A loop glutamate, paired with binder arginines at the edge of a leucine-rich surface, was the most distinctive residue of this site on YceD, the large ribosomal RNA subunit accumulation protein from Desulfurobacteriaceae.

Target sequence, possibly one domain of the protein: MKRKINLNEVTDKEPIKVDTEIQPSLLELPKEEVVSSTPFKLHIEVYKKPVGYDIYGRIEGEVELICSRCNKSFKEKMRKSFYYQLMPTSEITGGEIKAGDLDVKFADSDALDLAEVVKEQVLLNLPLKPLCDEQCQVPDVPFEEGSIEEDKRWEKLKTFKDKLKEKEK

Starting minibinder, 71 residues: SGEFRRLFNKFKRRNAYKIRTFELLYSFYKKQGMEEEMRELKELFVELLMNQFGLSEREARRIVEELAARQ

Predicted starting complex, target first:
């Protein structure tokens, strides 16, 4: 399984093209946002430029998210193409960077970490407010706000959740 | 507010390299006195947030202005 591309091996006439699959354990996606995922297929192409590199790619996999409205988990397929320029940070101070596009990543490493690339692209393509169904409704929970009985139930729930977190360590 | 702070922190986790790119370019433009480029960069990021995350222009602009103010 290829984990890195050595950028020094990319030449003007020989781009590097890789097809690989990144296992979920290597992505380290935030668990509060992504319950689980499939492995992600990655196709990536790296082209040498006079300054930096052009990165083209596509990711394909599935993520399990939590609905922001009903709080149930649901699965969402993710198939996304992406592009960015990879530039040394010296080009910021050197002056002539085209500012019309936020598809530039500044980095000084000799290696392109493919798990990091996939993680970045998955995170960029997650919805901020995931919904399992556009017609999903907020659960109907009748209660008086500020009720003493409601407060007691809330405190018990928080304690239970804290105990679950301790056991999962 | 707490709601905005939570949205802002989630956004930062999701967009780490694009935020870094914005911060680096914005700081450079600010040092050079390139006011038009600063404004153009902010507008590009506002558009990104609206298109990618479905944020209102007001929400997107609050996030971008917060990022800019930290530079």
């Amino acid at each position: 399984m290829k984990r890195k591309i050595n950028l020094n091996e990319v030449t003007d006439k020989e781009p590097i093209k890789v097809d690989t699959e990144i296992q979920p354990s290597l992505l380290e996606l935030p668990k509060e946002e992504v319950v689980s995922s499939t492995p992600f297929k990655l196709h990536i192409e790296v082209y040498k430029k006079p300054v930096g590199y052009d990165i083209y790619g596509r990711i394909e996999g599935e993520v399990e998210l939590i609905c922001s409205r009903c709080n149930k988990s649901f699965k969402e397929k993710m198939r996304k193409s992406f592009y960015y320029q990879l530039m040394p940070t010296s080009e910021i101070t050197g002056g002539e960077i085209k500012a019309g596009d936020l598809d530039v990543k500044f980095a000084d490493s000799d290696a392109l970490d493919l798990a990091e690339v996939v993680k970045e692209q998955v995170l960029l393509n997650l919805p901020l407010k995931p919904l399992c169904d556009e017609q999903c409704q907020v659960p109907d929970v009748p209660f008086e706000e500020g009720s003493i009985e409601e407060d007691k139930r809330w405190e018990k729930l928080k304690t239970f959740k804290d105990k679950l977190k301790e056991k999962e360590k | 507010s707490g709601e905005f702070r939570r949205l802002f922190n989630k956004f930062k986790r999701r967009n780490a390299y694009k935020i870094r790119t914005f911060e680096l370019l914005y700081s450079f433009y600010k040092k050079q006195g390139m006011e038009e480029e600063m404004r153009e960069l902010k507008e590009l990021f506002v558009e990104l947030l609206m298109n990618q995350f479905g944020l209102s222009e007001r929400e997107a602009r609050r996030i971008v202005e917060e990022l800019a103010a930290r530079q």

All structures and binding outcomes here were computed, not measured. In the starting model, binder helix 1 ran from target E33 and L128, past L124 and the V104–F106 strand, to I92 and T93. Binder helix 2 reached target L102 and L128. Each candidate added swaps, always in the binder, to the best design so far.

## Candidate 1: R14K and F53V

R14K with F53V was predicted to bind far worse than the start. Binder R14 had formed a salt bridge with target E33 and hydrogen-bonded to the L126 and P127 backbone, while binder F53 lay against target L128. Lysine cannot match arginine's spread of hydrogen-bond donors, and valine has less reach than phenylalanine, but no reliable complex emerged to check either explanation.

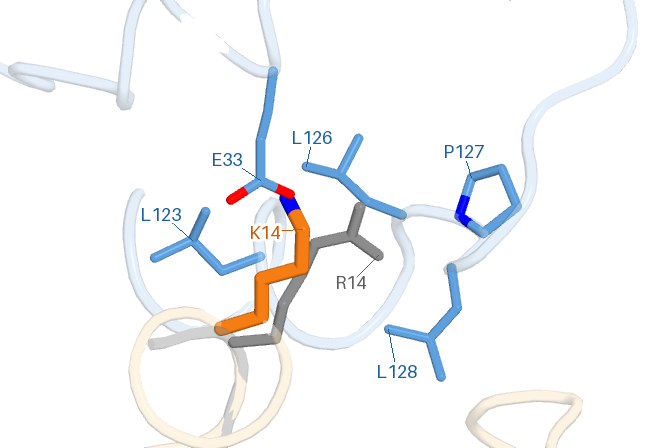
R14K overlaid on the earlier pose, with the old side chain gray, the new one orange, and target E33, L123 and L126–L128 blue. These views use one predicted model apiece and draw its polar contacts as dashes; a bond that most other predictions lack is treated as absent in the text.

## Candidate 2: F28Y and L44K

F28Y with L44K was predicted to be neutral, so the start was retained. In helix 1, tyrosine preserved the packing against target I92 and T93 and added a hydrogen bond to the T93 backbone. In helix 2, lysine settled against target G100 and L102, in a loop the leucine had only grazed. These additions brought no evident advantage.

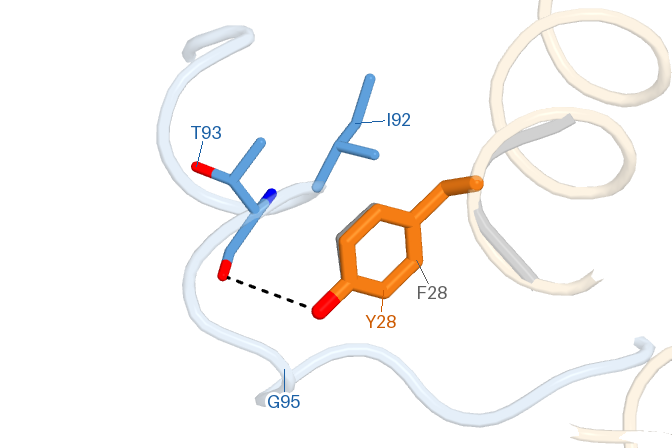
F28Y beside target I92, T93 and G95, with the old binder overlaid on the new pose.

## Candidate 3: K10N and T21Y

K10N with T21Y was expected to give a far weaker binder, and could not be placed reliably. Binder K10 had touched target E33 and bonded to the L128 backbone, while binder T21 had bonded to the backbone of target V104. Asparagine may have been too short, or tyrosine too bulky beside the strand.

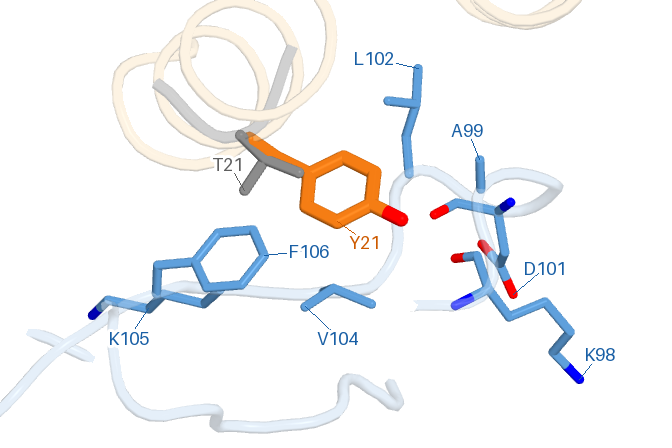
T21Y overlaid on the earlier pose, near target L102, V104, K105 and F106.

## Candidate 4: F11I and F28N

F11I with F28N was predicted to bind far better and became the best design so far. Both sat in helix 1. Isoleucine met target L128, where phenylalanine had made no consistent contact. Asparagine stayed against target I92 and hydrogen-bonded to the T93 backbone, and binder Q52 gained packing against target L124. Smaller side chains may have seated the helix better, though neither swap was tested alone.

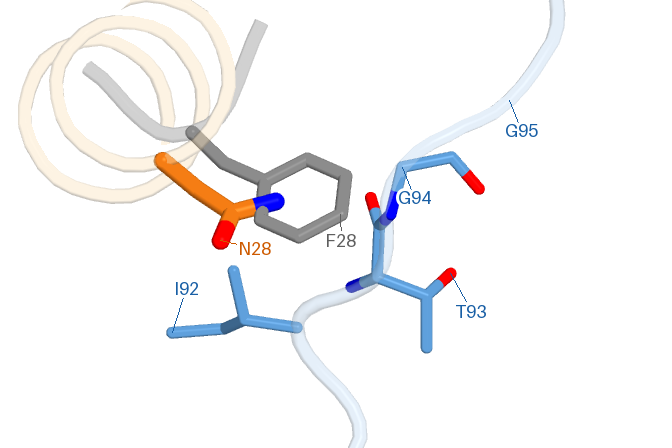
F28N beside target I92, T93, G94 and G95.

## Candidate 5: Y17L and L48Y

Y17L with L48Y was predicted to be deleterious and was dropped. Leucine at binder position 17 kept contact with target K105 but lost Y84. In helix 2, tyrosine only skimmed target L102, where leucine had packed. Looser nonpolar contact from both helices plausibly accounted for the decline.

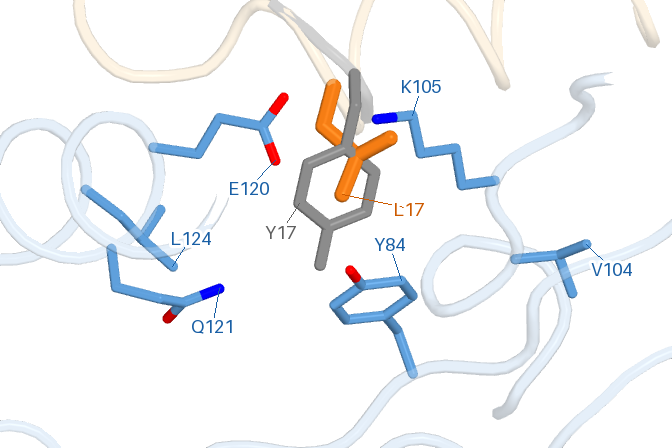
Y17L among target Y84, K105, E120 and L124.

## Candidate 6: Q32K and L44K

Q32K with L44K was predicted to leave binding about the same, and neither was kept. Binder K32 hydrogen-bonded to the backbone of target T93, and binder K44 rested on target G100, both replacing marginal contacts. Meanwhile binder N28 switched its backbone bond from target T93 to I92, and binder M34 left target G94, so gains and losses may have cancelled.

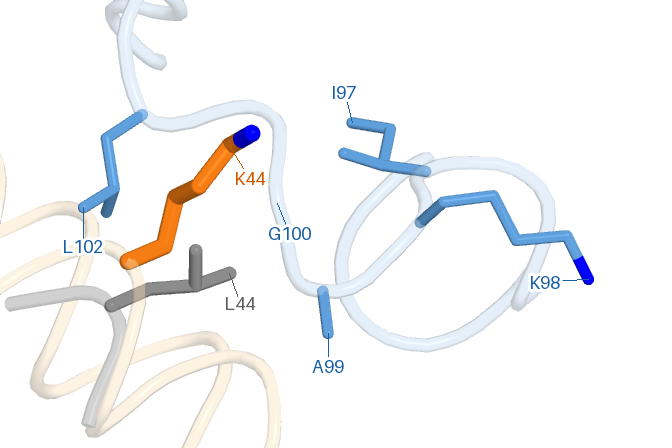
L44K beside target I97, A99, G100 and L102.

## Candidate 7: F22Y and L44Q

The pair F22Y and L44Q was predicted to be neutral and was set aside. Either ring at binder position 22 only brushed target L102. Glutamine, unlike leucine, hydrogen-bonded to the backbone of target G100, but such a bond may do little more than replace one to water.

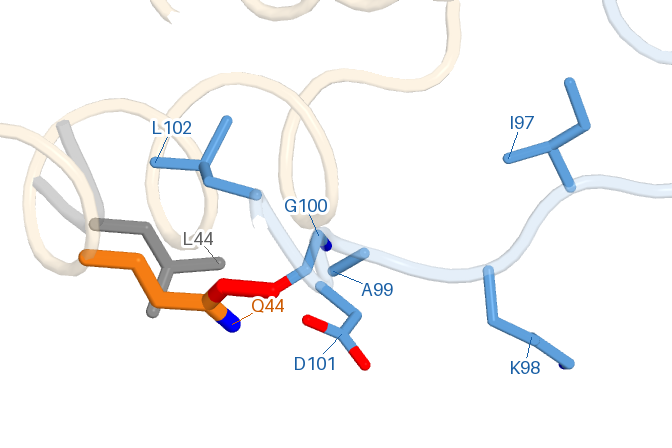
L44Q along the target loop from I97 to L102.

## Candidate 8: L25N and Q52R

With L25N and Q52R, the design was predicted to bind more weakly. Binder L25 had packed against target F106, which the polar asparagine scarcely reached. Arginine retained glutamine's hydrogen bond to the backbone of target L124 but lost the packing there. Either loss of nonpolar contact could have mattered.

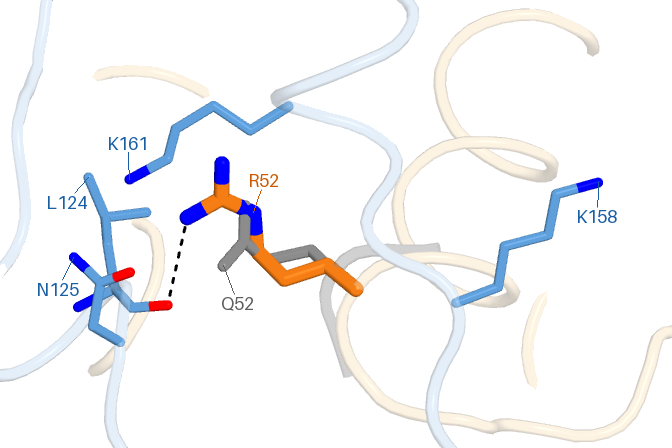
Q52R near target L124, N125, K158 and K161, with the old binder overlaid on the new pose.

## Candidate 9: E37A and L48F

E37A with L48F was expected to bind about as well as candidate 4, which stayed in place. Alanine gave up helix 2's contact with target I97, and phenylalanine met target L102 more loosely than leucine had. The contacts did not explain why these losses were tolerated.

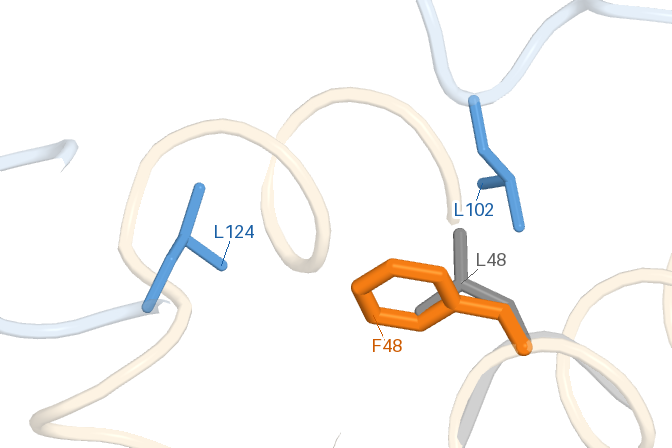
L48F near target L102 and L124, with the old binder overlaid on the new pose.

## Candidate 10: L44K and F45H

L44K with F45H was predicted to bind more tightly, and both were carried forward. Lysine again reached target G100, while histidine kept phenylalanine's packing against target L102. Binder K10 also regained a bond to the backbone of target L128. A more polar helix 2 may have suited the loop carrying target D101 and D103. L44K had appeared in neutral pairs, which hinted at histidine or the combination without isolating either.

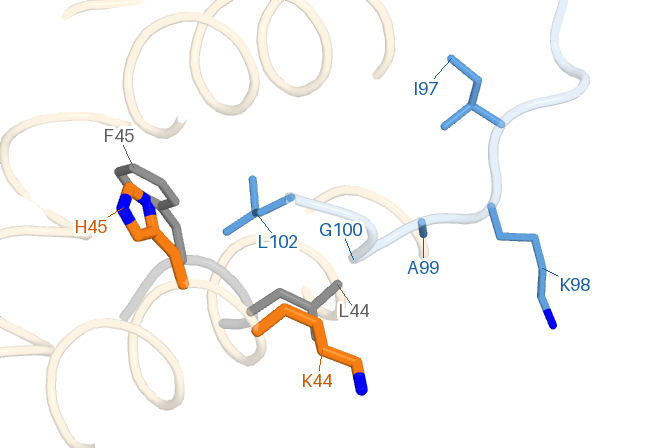
L44K and F45H beside target A99, G100 and L102.

## Candidate 11: Y17I and F22I

Y17I with F22I was predicted to be strongly deleterious relative to candidate 10. Binder I17 kept target K105 and E120 but lost L124, while binder I22 gained packing against target L102. Nearby, binder L25 lost target F106, and binder N28 lost its bond to target I92. Isoleucine branches close to the backbone, so the pair may have disturbed how helix 1 lay.

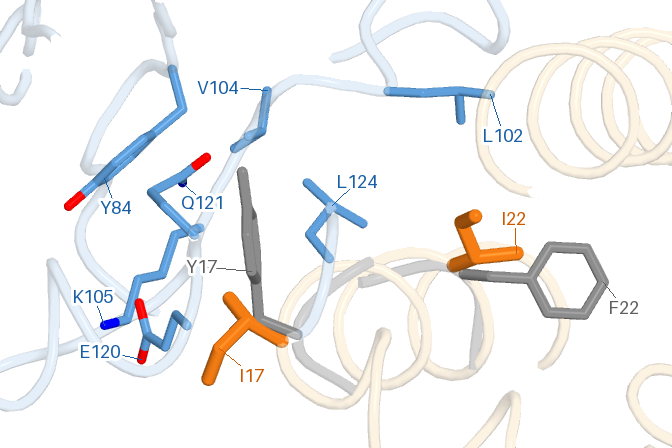
Y17I and F22I among target L102, K105, E120 and L124.

## Candidate 12: I11W and E40D

I11W with E40D was predicted to bind far worse. Tryptophan met target L128 as isoleucine had, and aspartate, like glutamate, stayed at the fringe of target A99. Binder L48 lost target L102, but the contacts hardly explained so large a drop. Tryptophan's bulk or aspartate's poor fit in helices may have contributed.

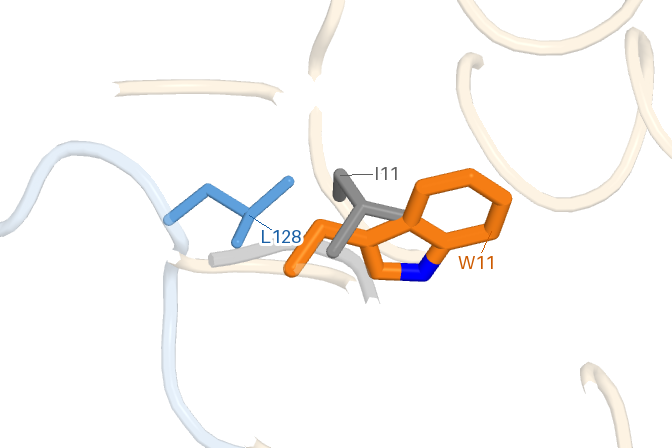
I11W beside target L128.

## Candidate 13: N15A and Y17G

N15A with Y17G was predicted to be beneficial, giving a new best design so far. Alanine, like asparagine, only grazed target L124, and glycine surrendered tyrosine's packing against target K105, E120 and L124. However, binder K18 recovered a hydrogen bond to the backbone of target L102. Less bulk may have let helix 1 settle, or alanine may have favored the helix; the effects were not separated.

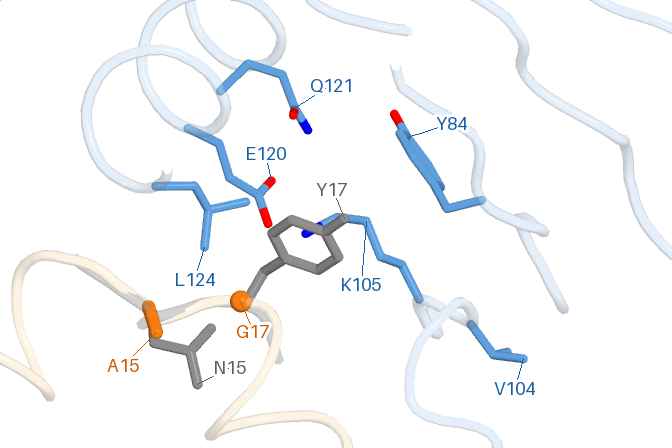
Y17G and N15A near target Y84, K105, E120 and L124.

## Candidate 14: R14Y and L25F

R14Y with L25F was expected to be a weaker binder than candidate 13. Tyrosine lay against target L123, L126 and L128, but forfeited arginine's salt bridge to E33 and its bonds to the L126 and P127 backbone. Phenylalanine extended leucine's contact with target F106 to I92 and I97, while binder L41 and H45 came off target L102. The added packing apparently did not repay these losses.

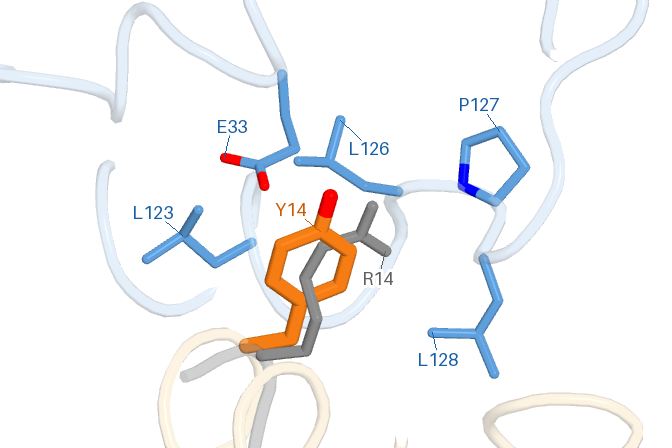
R14Y among target E33, L123, L126, P127 and L128.

## Candidate 15: L25F and L41N

Combining L25F with L41N was predicted to be deleterious. Phenylalanine again spread onto target I92 and I97, while asparagine met target E96 instead of G100 and L102. The binder shifted, and its K18 lost both the salt bridge to target D103 and the bond to L102. Both candidates carrying L25F declined, suggesting that the ring crowded this loop, although each had a second swap.

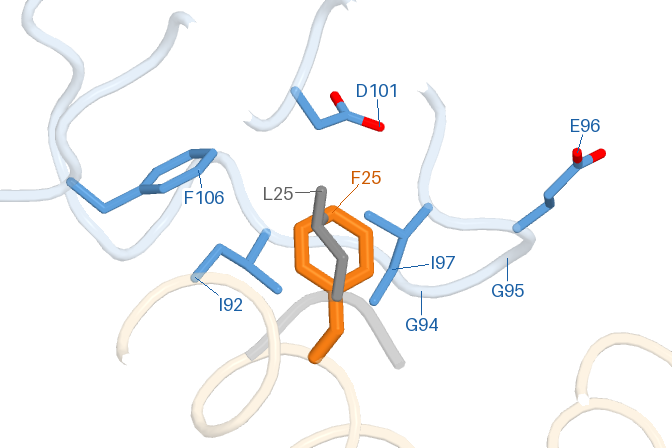
L25F among target I92, I97, D101 and F106.

## Candidate 16: H45F and L48W

H45F with L48W was predicted to be neutral and was not adopted. Phenylalanine packed against target L102 as histidine had. Tryptophan traded target L102 for L124, where binder K18 and Q52 lost packing, so it may simply have displaced its neighbors. Histidine appeared dispensable in this combination.

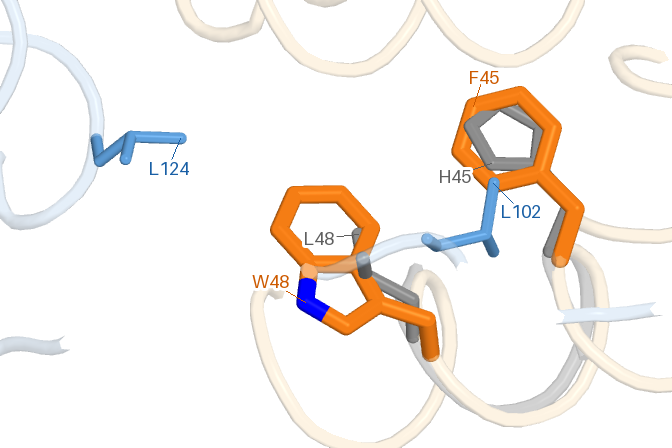
L48W and H45F beside target L102 and L124.

## Candidate 17: Q32M and L55Y

Q32M with L55Y was predicted to bind more weakly. Methionine lost glutamine's faint contact with target T93, while tyrosine, in a binder loop, kept leucine's contact with target L128. Binder I11 lost its own contact with L128, perhaps because the larger ring competed for room.

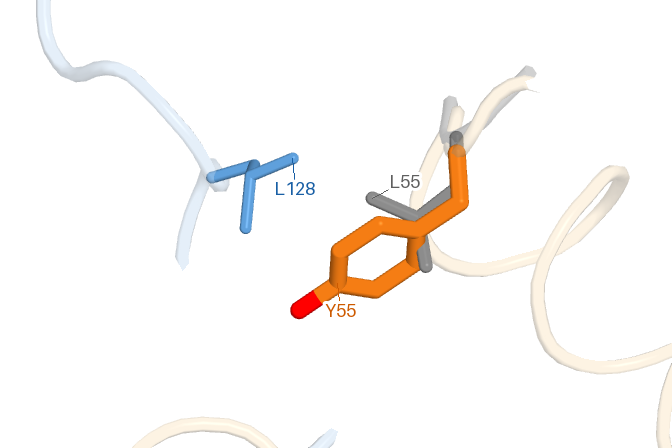
L55Y beside target L128.

## The resulting design and what the target favored

Candidate 13 was the best overall and was predicted to bind far better than the start. It carried F11I, N15A, Y17G, F28N, L44K and F45H.

Final sequence: SGEFRRLFNKIKRRAAGKIRTFELLYSNYKKQGMEEEMRELKEKHVELLMNQFGLSEREARRIVEELAARQ

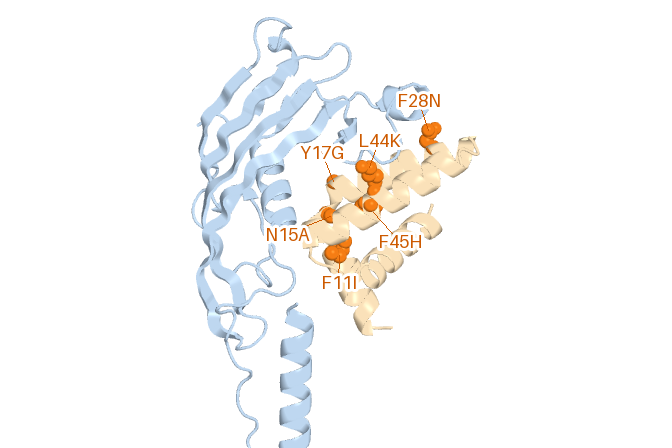
The final complex, with the target pale blue, the binder pale orange and side chains that differ from the start as orange spheres.

The predictions favored a binder that combined compact hydrophobic packing with salt bridges and hydrogen bonds to the target's backbone. At one end, binder R13 and R14 paired with target E33, and R14 also bonded to the L126 and P127 backbone. Binder K10, I11, F53 and L55 surrounded target L128. In the middle, binder K18 paired with target D103, while the polar binder residues T21 and Q52 bonded to the backbone of target V104 and L124, respectively.

At the other end, the favored design placed leucines at binder positions 24 and 25 against target F106, and a small polar residue at 28 beside target I92 and T93. Binder L41, H45 and L48 covered target L102, with binder K44 on target G100. Small residues were favored together at binder positions 15 and 17, while position 44 accepted leucine, lysine or glutamine.

The predictions argued against replacing binder R14, putting larger aromatics at 11, 21, 25 or 55, exchanging the leucines at 25 or 41 for asparagine, and placing branched aliphatic residues at 17. Because all swaps came in pairs, each of these preferences remained an inference, and an added contact alone was a poor guide to better predicted binding.